A tyrosine on a β-strand of the target, an arthropod DUF7153 domain-containing protein, lay where a strand and a helix of a 91-residue minibinder came together on its surface. The structures here were all computed, so every effect on binding is a prediction and none was measured.

Target sequence: MCNGAGYEEVASIIKPSLDDPIPNRTGYIISAFRVFPGEDREKLEKNWLTWTGARQVYASLPRHLGLRRLTFHKKLFPDGGITYVLMCECSALVQHVTEALVFVDHLRARCCGYTALYRPVDVF

Starting binder: SRLREEKDEEVDYKDKAGKERVADVHVIIFDVRWPDPVKGGLLRVLVYDHAIVYLDADDNEKRARVEAQATKPMPPQTAAELAVFLVLHLQ

The predicted pose of the binder on its target:
Amino acid sequence: MCNGAGYEEVASIIKPSLDDPIPNRTGYIISAFRVFPGEDREKLEKNWLTWTGARQVYASLPRHLGLRRLTFHKKLFPDGGITYVLMCECSALVQHVTEALVFVDHLRARCCGYTALYRPVDVF
Amino acid sequence: SRLREEKDEEVDYKDKAGKERVADVHVIIFDVRWPDPVKGGLLRVLVYDHAIVYLDADDNEKRARVEAQATKPMPPQTAAELAVFLVLHLQ
């Protein structure tokens, strides 16, 4: 059975080892992008570092936020909404939210994207 | 995960100072398959303007609650879908 609105990781810059548990104060910078008709999706997927802002995150995100995962995802069955997601997992984001928000405000990504900071509050 | 229902509700909550408040929230419900398809269920996502998204699942599933903050307005459905994306990653 198809999992419906699932996502596939397409590429990454950095990922933790499989045995590296997620620290308690971990938070996420997550960007969603739509792709409009006529755009070359294969080219977009190959060049994701430039238009998603991922290169800027990897090069310029303050080190003390603890970037530990930077991954690019494609929606398996897009329905006109979100097509791609960039996820940045940061081990100390919760302690530095204001600084992270300032960084996000200056992030250079294509204008059809939306970015927010997410943090898990409870996981049961 | 598929969108099942989208509606507006009034929700009682307590803010960080402990004060009782009522908020208009955009509620989005996704039909989400957790690790066991037989035990799948609905994730209820409450969306506030610019600040907080919560996820709550029924009794048959892992539950997660997430908060979101953005510097720019974000469509409620987009915010909710990213929250679901994150919860599935945390599995």
């Amino acid at each position: 059975m198809c999992n419906g609105a699932g996502y596939e990781e397409v590429a990454s810059i950095i990922k933790p080892s499989l045995d590296d548990p997620i620290p308690n104060r971990t938070g996420y910078i997550i960007s969603a992008f739509r792709v409009f008709p006529g755009e070359d999706r294969e080219k977009l997927e190959k060049n994701w570092l430039t238009w998603t802002g991922a290169r800027q995150v990897y090069a310029s995100l303050p080190r003390h936020l603890g970037l530990r995962r930077l991954t690019f995802h494609k929606k398996l069955f897009p329905d006109g909404g979100i097509t791609y997601v960039l996820m940045c997992e940061c081990s100390a984001l919760v302690q530095h939210v204001t600084e992270a928000l300032v960084f996000v405000d200056h992030l250079r990504a294509r204008c059809c994207g939306y970015t927010a900071l997410y943090r898990p509050v409870d996981v049961f | 995960s598929r969108l099942r229902e989208e509606k507006d509700e009034e929700v009682d909550y307590k803010d960080k100072a402990g004060k009782e408040r009522v908020a208009d929230v955009h509620v989005i419900i996704f039909d989400v398959r957790w690790p066991d398809p037989v035990k799948g269920g609905l994730l209820r996502v409450l969306v506030y303007d610019h600040a907080i998204v919560y996820l709550d699942a029924d009794d048959n599933e892992k539950r997660a609650r997430v908060e979101a903050q953005a510097t720019k307005p974000m469509p409620p459905q987009t915010a909710a879908e990213l929250a679901v994306f994150l919860v599935l990653h945390l599995q």

That tyrosine was the target's Y118. The binder's fourth strand paired with the target backbone from L117 to F124, while its helix lay across a sheet bearing the target's Y28, I30 and M87. Each design was made from, and compared with, the parent sequence, meaning the best one so far.

When it came to T71N, predicted binding got much worse. The binder's loop residue T71 had rested against the target's L101, and with asparagine there the binder could not be placed reliably. Asparagine lacks threonine's methyl group and prefers different backbone shapes, but the contacts did not reveal which difference, if either, mattered.

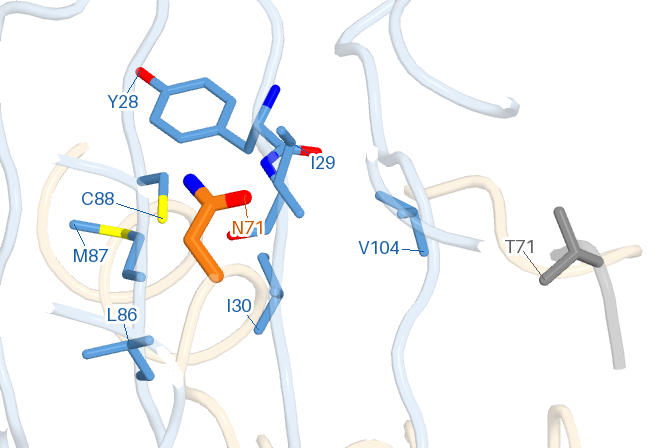
T71N laid onto the parent's pose, with the old side chain gray, the new one orange and target residues, including Y28, I30 and V104, blue. Each close-up shows one of several predicted models, with close polar atoms joined by dashes; the text follows the consensus of the predictions, so the two can differ.

Following L86M, the binder was expected to bind about as tightly as the parent sequence, which was kept. On the helix, leucine had touched the target's Y28, I30 and Y118, and methionine traded I30 for P120. The pose shifted, adding contacts with the target's T98 and L101 but losing backbone hydrogen bonds to its V121 and F124. This patch apparently accepted another hydrophobic side chain of similar size.

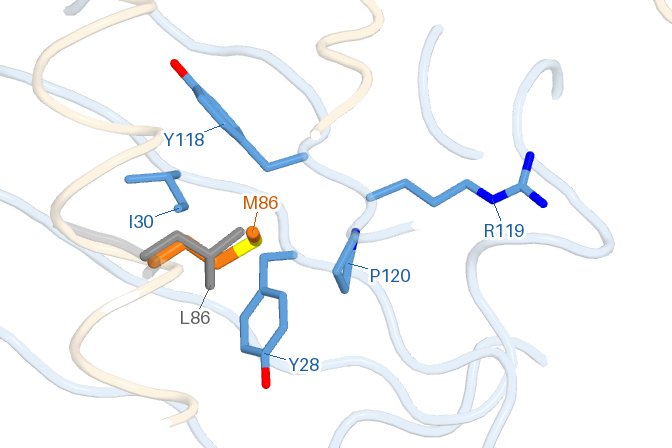
L86M among the target's Y28, I30, Y118 and P120.

With A79L+L86E, the binder was predicted to hold the target far less firmly. In the parent's helix, A79 had hydrogen-bonded through its backbone to the target's Y118, and L86 had sat against that same tyrosine. The variant found no dependable binding position. Burying a charge among the target's Y28, I30 and Y118 was probably costly, and a larger residue at binder position 79 may have crowded the tyrosine, but neither edit was tested alone.

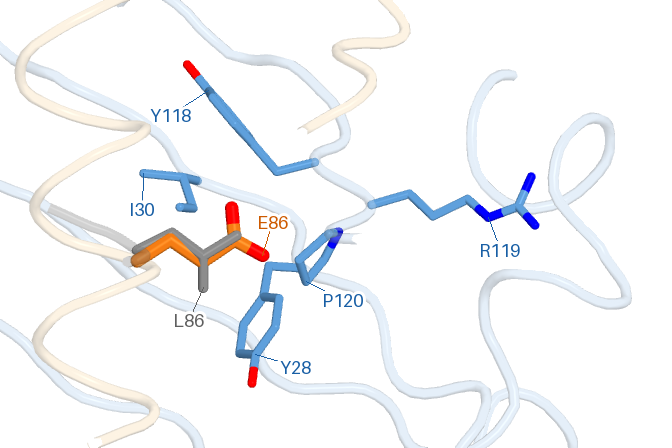
L86E with the target's Y28, I30, Y118 and P120.

Here E81D was examined, and modelled binding was greatly diminished by it. From the helix, E81 had made a hydrogen bond to the target's Y7 and a salt bridge to its K75, while leaning on its I82. No convincing complex emerged with aspartate. It keeps the charge but is one methylene shorter, which suggested that reach mattered.

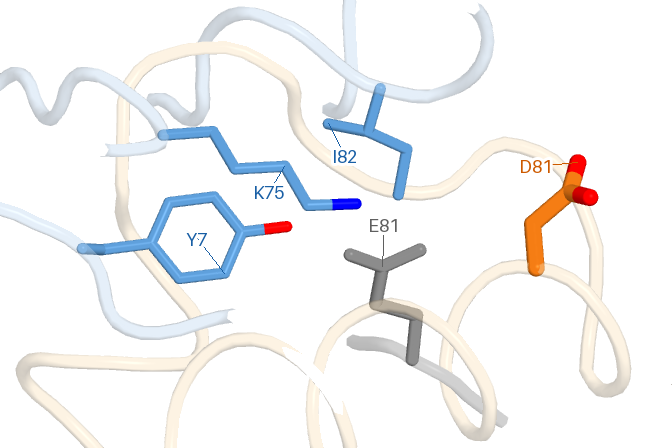
E81D overlaid on the parent's pose, beside the target's Y7, K75 and I82.

My read on the prediction for A70V+F85R was a large loss in affinity. The binder's strand residue A70 had touched the target's A116, and its helix residue F85 had nestled among the target's Y7, H73, V85 and M87. The variant's placement was uncertain. Arginine probably suited that largely nonpolar pocket poorly, though valine's extra bulk on the strand could also have contributed.

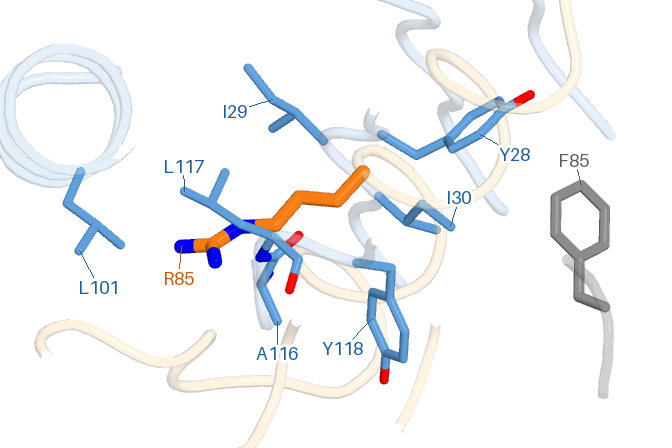
F85R laid onto the parent's pose, with target residues including Y28, I30, A116 and Y118.

The A64R+T78I variant's computed grip was hardly tighter or looser than before. On the fourth strand, A64 had only grazed the target's D122 and V123, whereas arginine settled against V123. On the helix, isoleucine kept T78's contact with the target's I82 and also reached its Y114, while the binder's A83 lost touch with the target's Y118. The added contacts brought no clear benefit, and neither edit was carried forward.

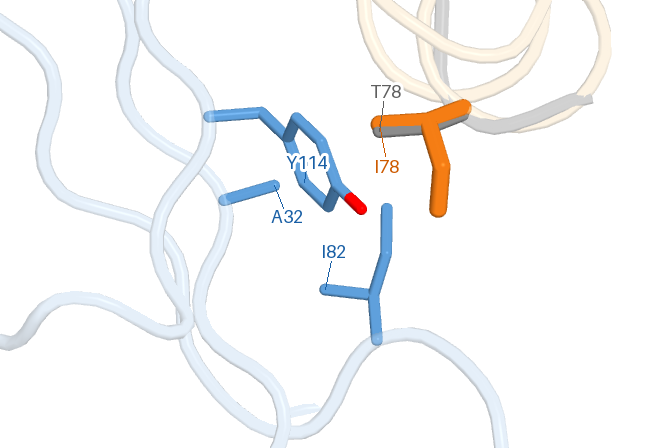
T78I near the target's A32, I82 and Y114.

As for E81P, predicted binding got much worse, and the model settled on no trustworthy arrangement. Proline could not replace glutamate's polar links to the target's Y7 and K75, and it tends to disrupt helices. As with aspartate, losing the long acidic side chain was a plausible cause.

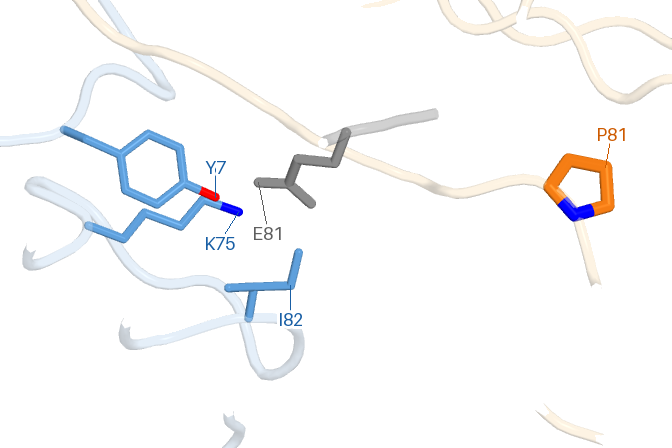
E81P superimposed on the parent's pose, with the target's Y7, K75 and I82.

Following A83P, the binder was expected to bind far less tightly. A83 had presented its small methyl group to the target's Y118, and the variant could not be positioned with confidence. Proline lacks the amide hydrogen needed within a helix, so it may have distorted the segment carrying the binder's L82, F85 and L86.

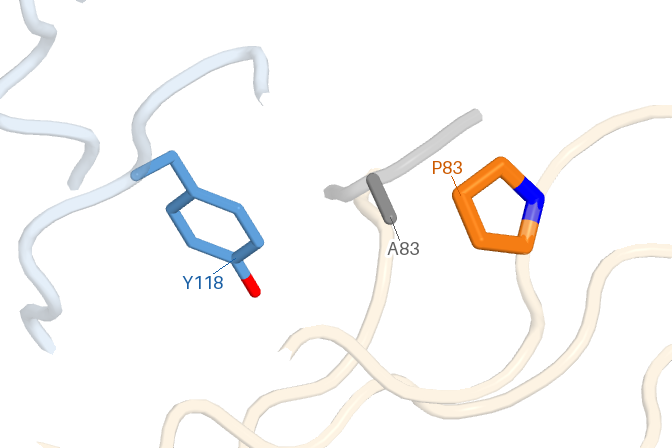
A83P laid onto the parent's pose, next to the target's Y118.

With A68M+L82Q, the modelled binder held the target much less firmly. A68 on the strand had met the target's Y118, and L82 on the helix had filled the space among the target's I30, A32, I82 and Y118. No reliable pose remained. Methionine may have been too large, glutamine too polar, or both.

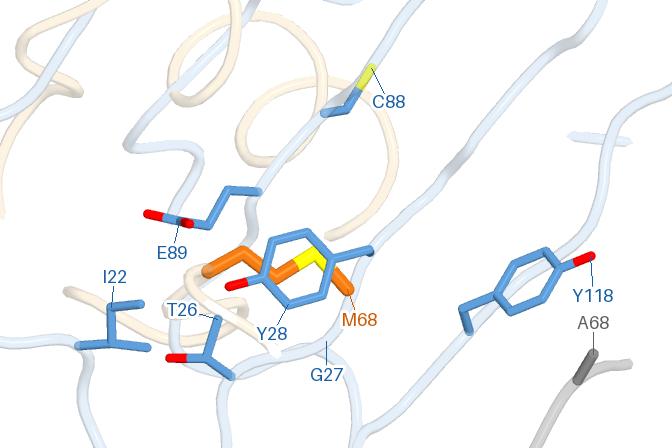
A68M overlaid on the parent's pose, with target residues including I22, Y28, E89 and Y118.

Next R65G+A79G was examined, and predicted binding was sharply diminished. The binder's R65 had paired its backbone with the target's V121 and D122 and formed a salt bridge to the latter, while the binder's A79 had bonded to the target's Y118. The variant had no well-defined placement. Glycine can still make backbone hydrogen bonds, so the likelier costs were the missing arginine side chain and a floppier strand or helix, in unknown shares.

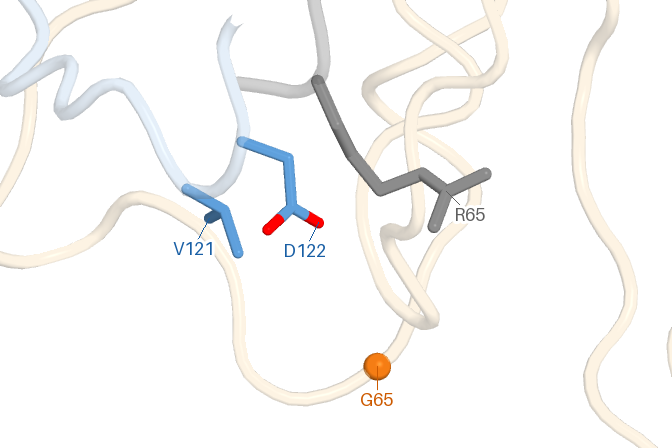
R65G laid onto the parent's pose, beside the target's V121 and D122.

My read on L82Y was a large drop in predicted affinity. Leucine had fitted against the target's I30, A32, I82 and Y118, whereas tyrosine yielded no credible complex. Its rigid ring and hydroxyl probably matched this nonpolar hollow badly, in keeping with the paired design that put glutamine here.

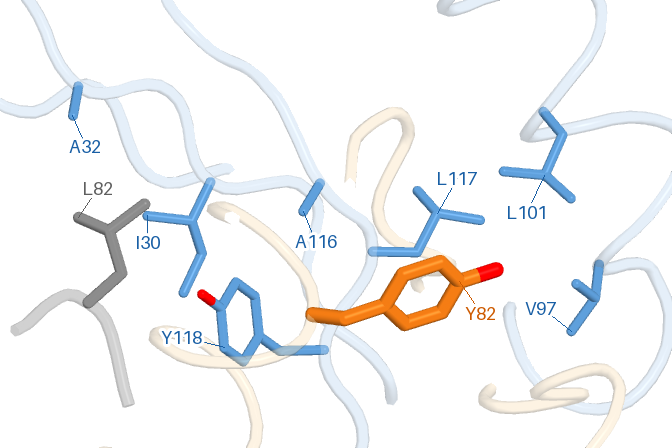
L82Y superimposed on the parent's pose, with target residues including I30, A32 and Y118.

The Q69Y variant's computed grip was far looser than before. Q69, on the fourth strand, had paired with the target's L117 through backbone atoms alone, as tyrosine could in principle also do. Yet the binder could no longer be placed reliably, and the contacts did not explain why.

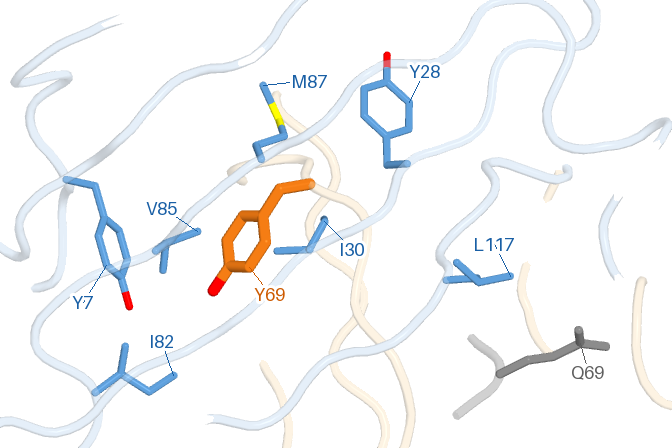
Q69Y laid onto the parent's pose, with target residues including Y7, Y28, M87 and L117.

When it came to T71K, predicted binding stayed about where it was, and the parent sequence was retained. Lysine gave up threonine's contact with the target's L101 and found no lasting partner. In a shifted pose, the binder's Y13 and V25 reached the target's T98 and L101, and its R44 replaced its R65 in bonding to the target's V121, while pairing with the target's F124 was lost. Threonine's own contact thus seemed dispensable, so its loss alone could not account for T71N.

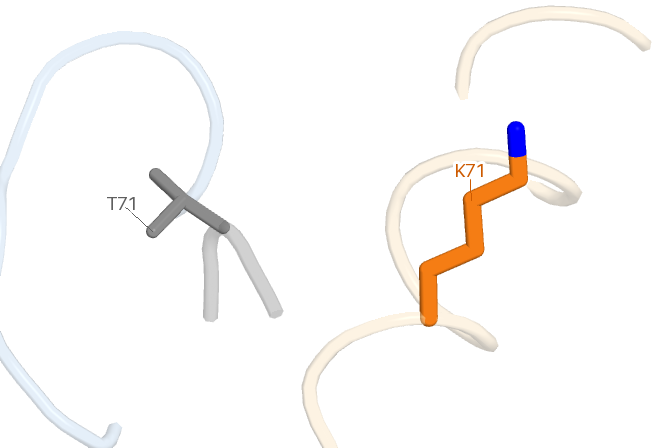
T71K with the parent laid onto the new pose and no target residue near enough to draw.

Following W34M, the binder was expected to bind more tightly, and this design became the parent sequence. Neither tryptophan nor methionine at this second-strand position touched the target consistently, and the only change elsewhere was that the binder's E67 stopped nestling against the target's R119. The contacts left the gain unexplained, although a slimmer side chain might have suited the binder's own fold.

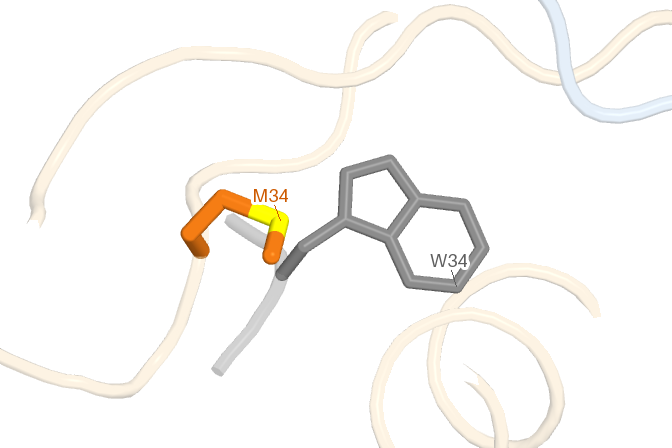
W34M with the earlier binder laid onto the new pose and no target residue within drawing distance.

With A51D+H89F, the binder was predicted to hold the target far more firmly, and both edits joined W34M in the parent sequence. Near the helix's end, H89 had touched the target's Y28, R69 and M87 and hydrogen-bonded to its E89. Phenylalanine kept only R69 and M87, whose guanidinium and thioether groups can both interact favorably with an aromatic ring. On the third strand, A51 had brushed the target's L101, while aspartate made no persistent contact.

The pose also moved. The binder's K14 met the target's F77, its M34 and P37 met the target's T98, and its M74 left the target's T115. The gain could have come from the more hydrophobic ring, the new seating or both, and neither edit could be credited alone.

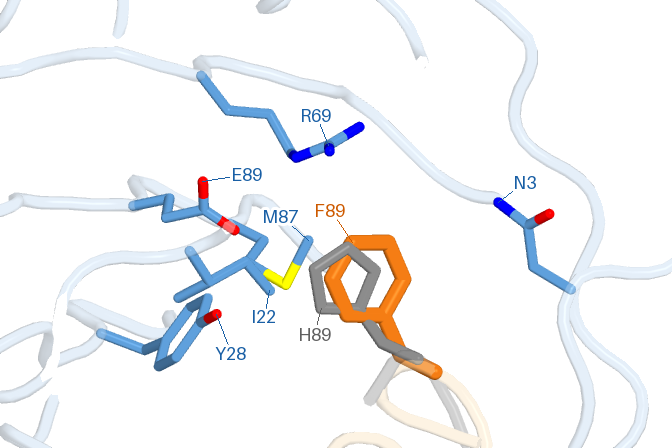
H89F among target residues including Y28, R69, M87 and E89.

Here E67T was examined, and modelled binding was greatly diminished, so the edit was dropped. On the fourth strand, E67 had engaged the target's R119 through backbone pairing, a salt bridge and, once more in this parent, close packing. Threonine kept none of these, and the binder's M34 and R65 lost their packing against the target's T98 and V121, respectively. Threonine usually suits strands, so the missing charge and length were the more likely explanation.

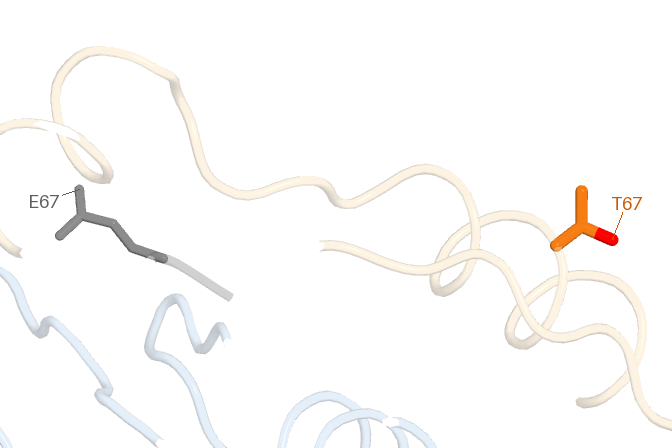
E67T with the parent laid onto the new pose and no target residue close enough to show.

The best design overall was W34M+A51D+H89F, which had a confidently modelled interface and was predicted to bind far better than the start.

Final binder: SRLREEKDEEVDYKDKAGKERVADVHVIIFDVRMPDPVKGGLLRVLVYDHDIVYLDADDNEKRARVEAQATKPMPPQTAAELAVFLVLFLQ

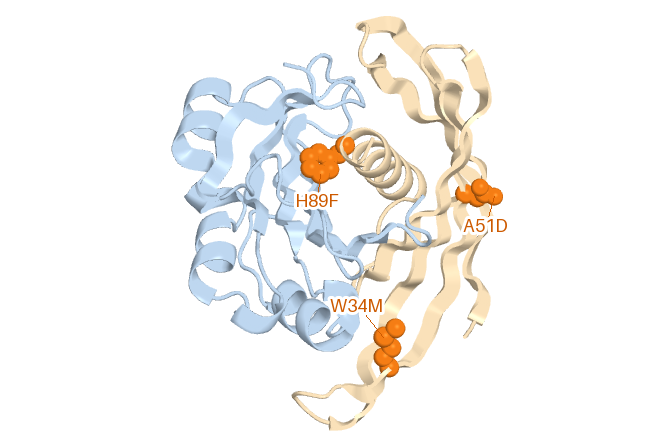
The whole final complex, with the target pale blue, the binder pale orange and the side chains from W34M+A51D+H89F as orange spheres.

The predictions favored a binder that paired a strand with the target's L117, R119 and V121 and enclosed its Y118 between that strand and a helix. On the binder's strand, this meant keeping R65 and Q69, a long acidic E67 for the target's R119, and compact nonpolar residues at 66, 68 and 70. On the helix, it meant alanines at 79 and 83, glutamate at 81 for the target's Y7 and K75, leucine at 82, phenylalanine at 85, and leucine or methionine at 86. The evidence for binder positions 65, 68, 70, 79 and 85 came only from paired edits, and that for 66 only from contacts.

The predictions also favored methionine at binder position 34, and phenylalanine at 89 together with aspartate at 51. They disfavored proline in the helix, shorter replacements for either interface glutamate, tyrosine at 69 or 82, and asparagine at 71. Less certainly, they argued against glycine in the contacting strand and helix, and against charged or polar side chains on the helix's hydrophobic face.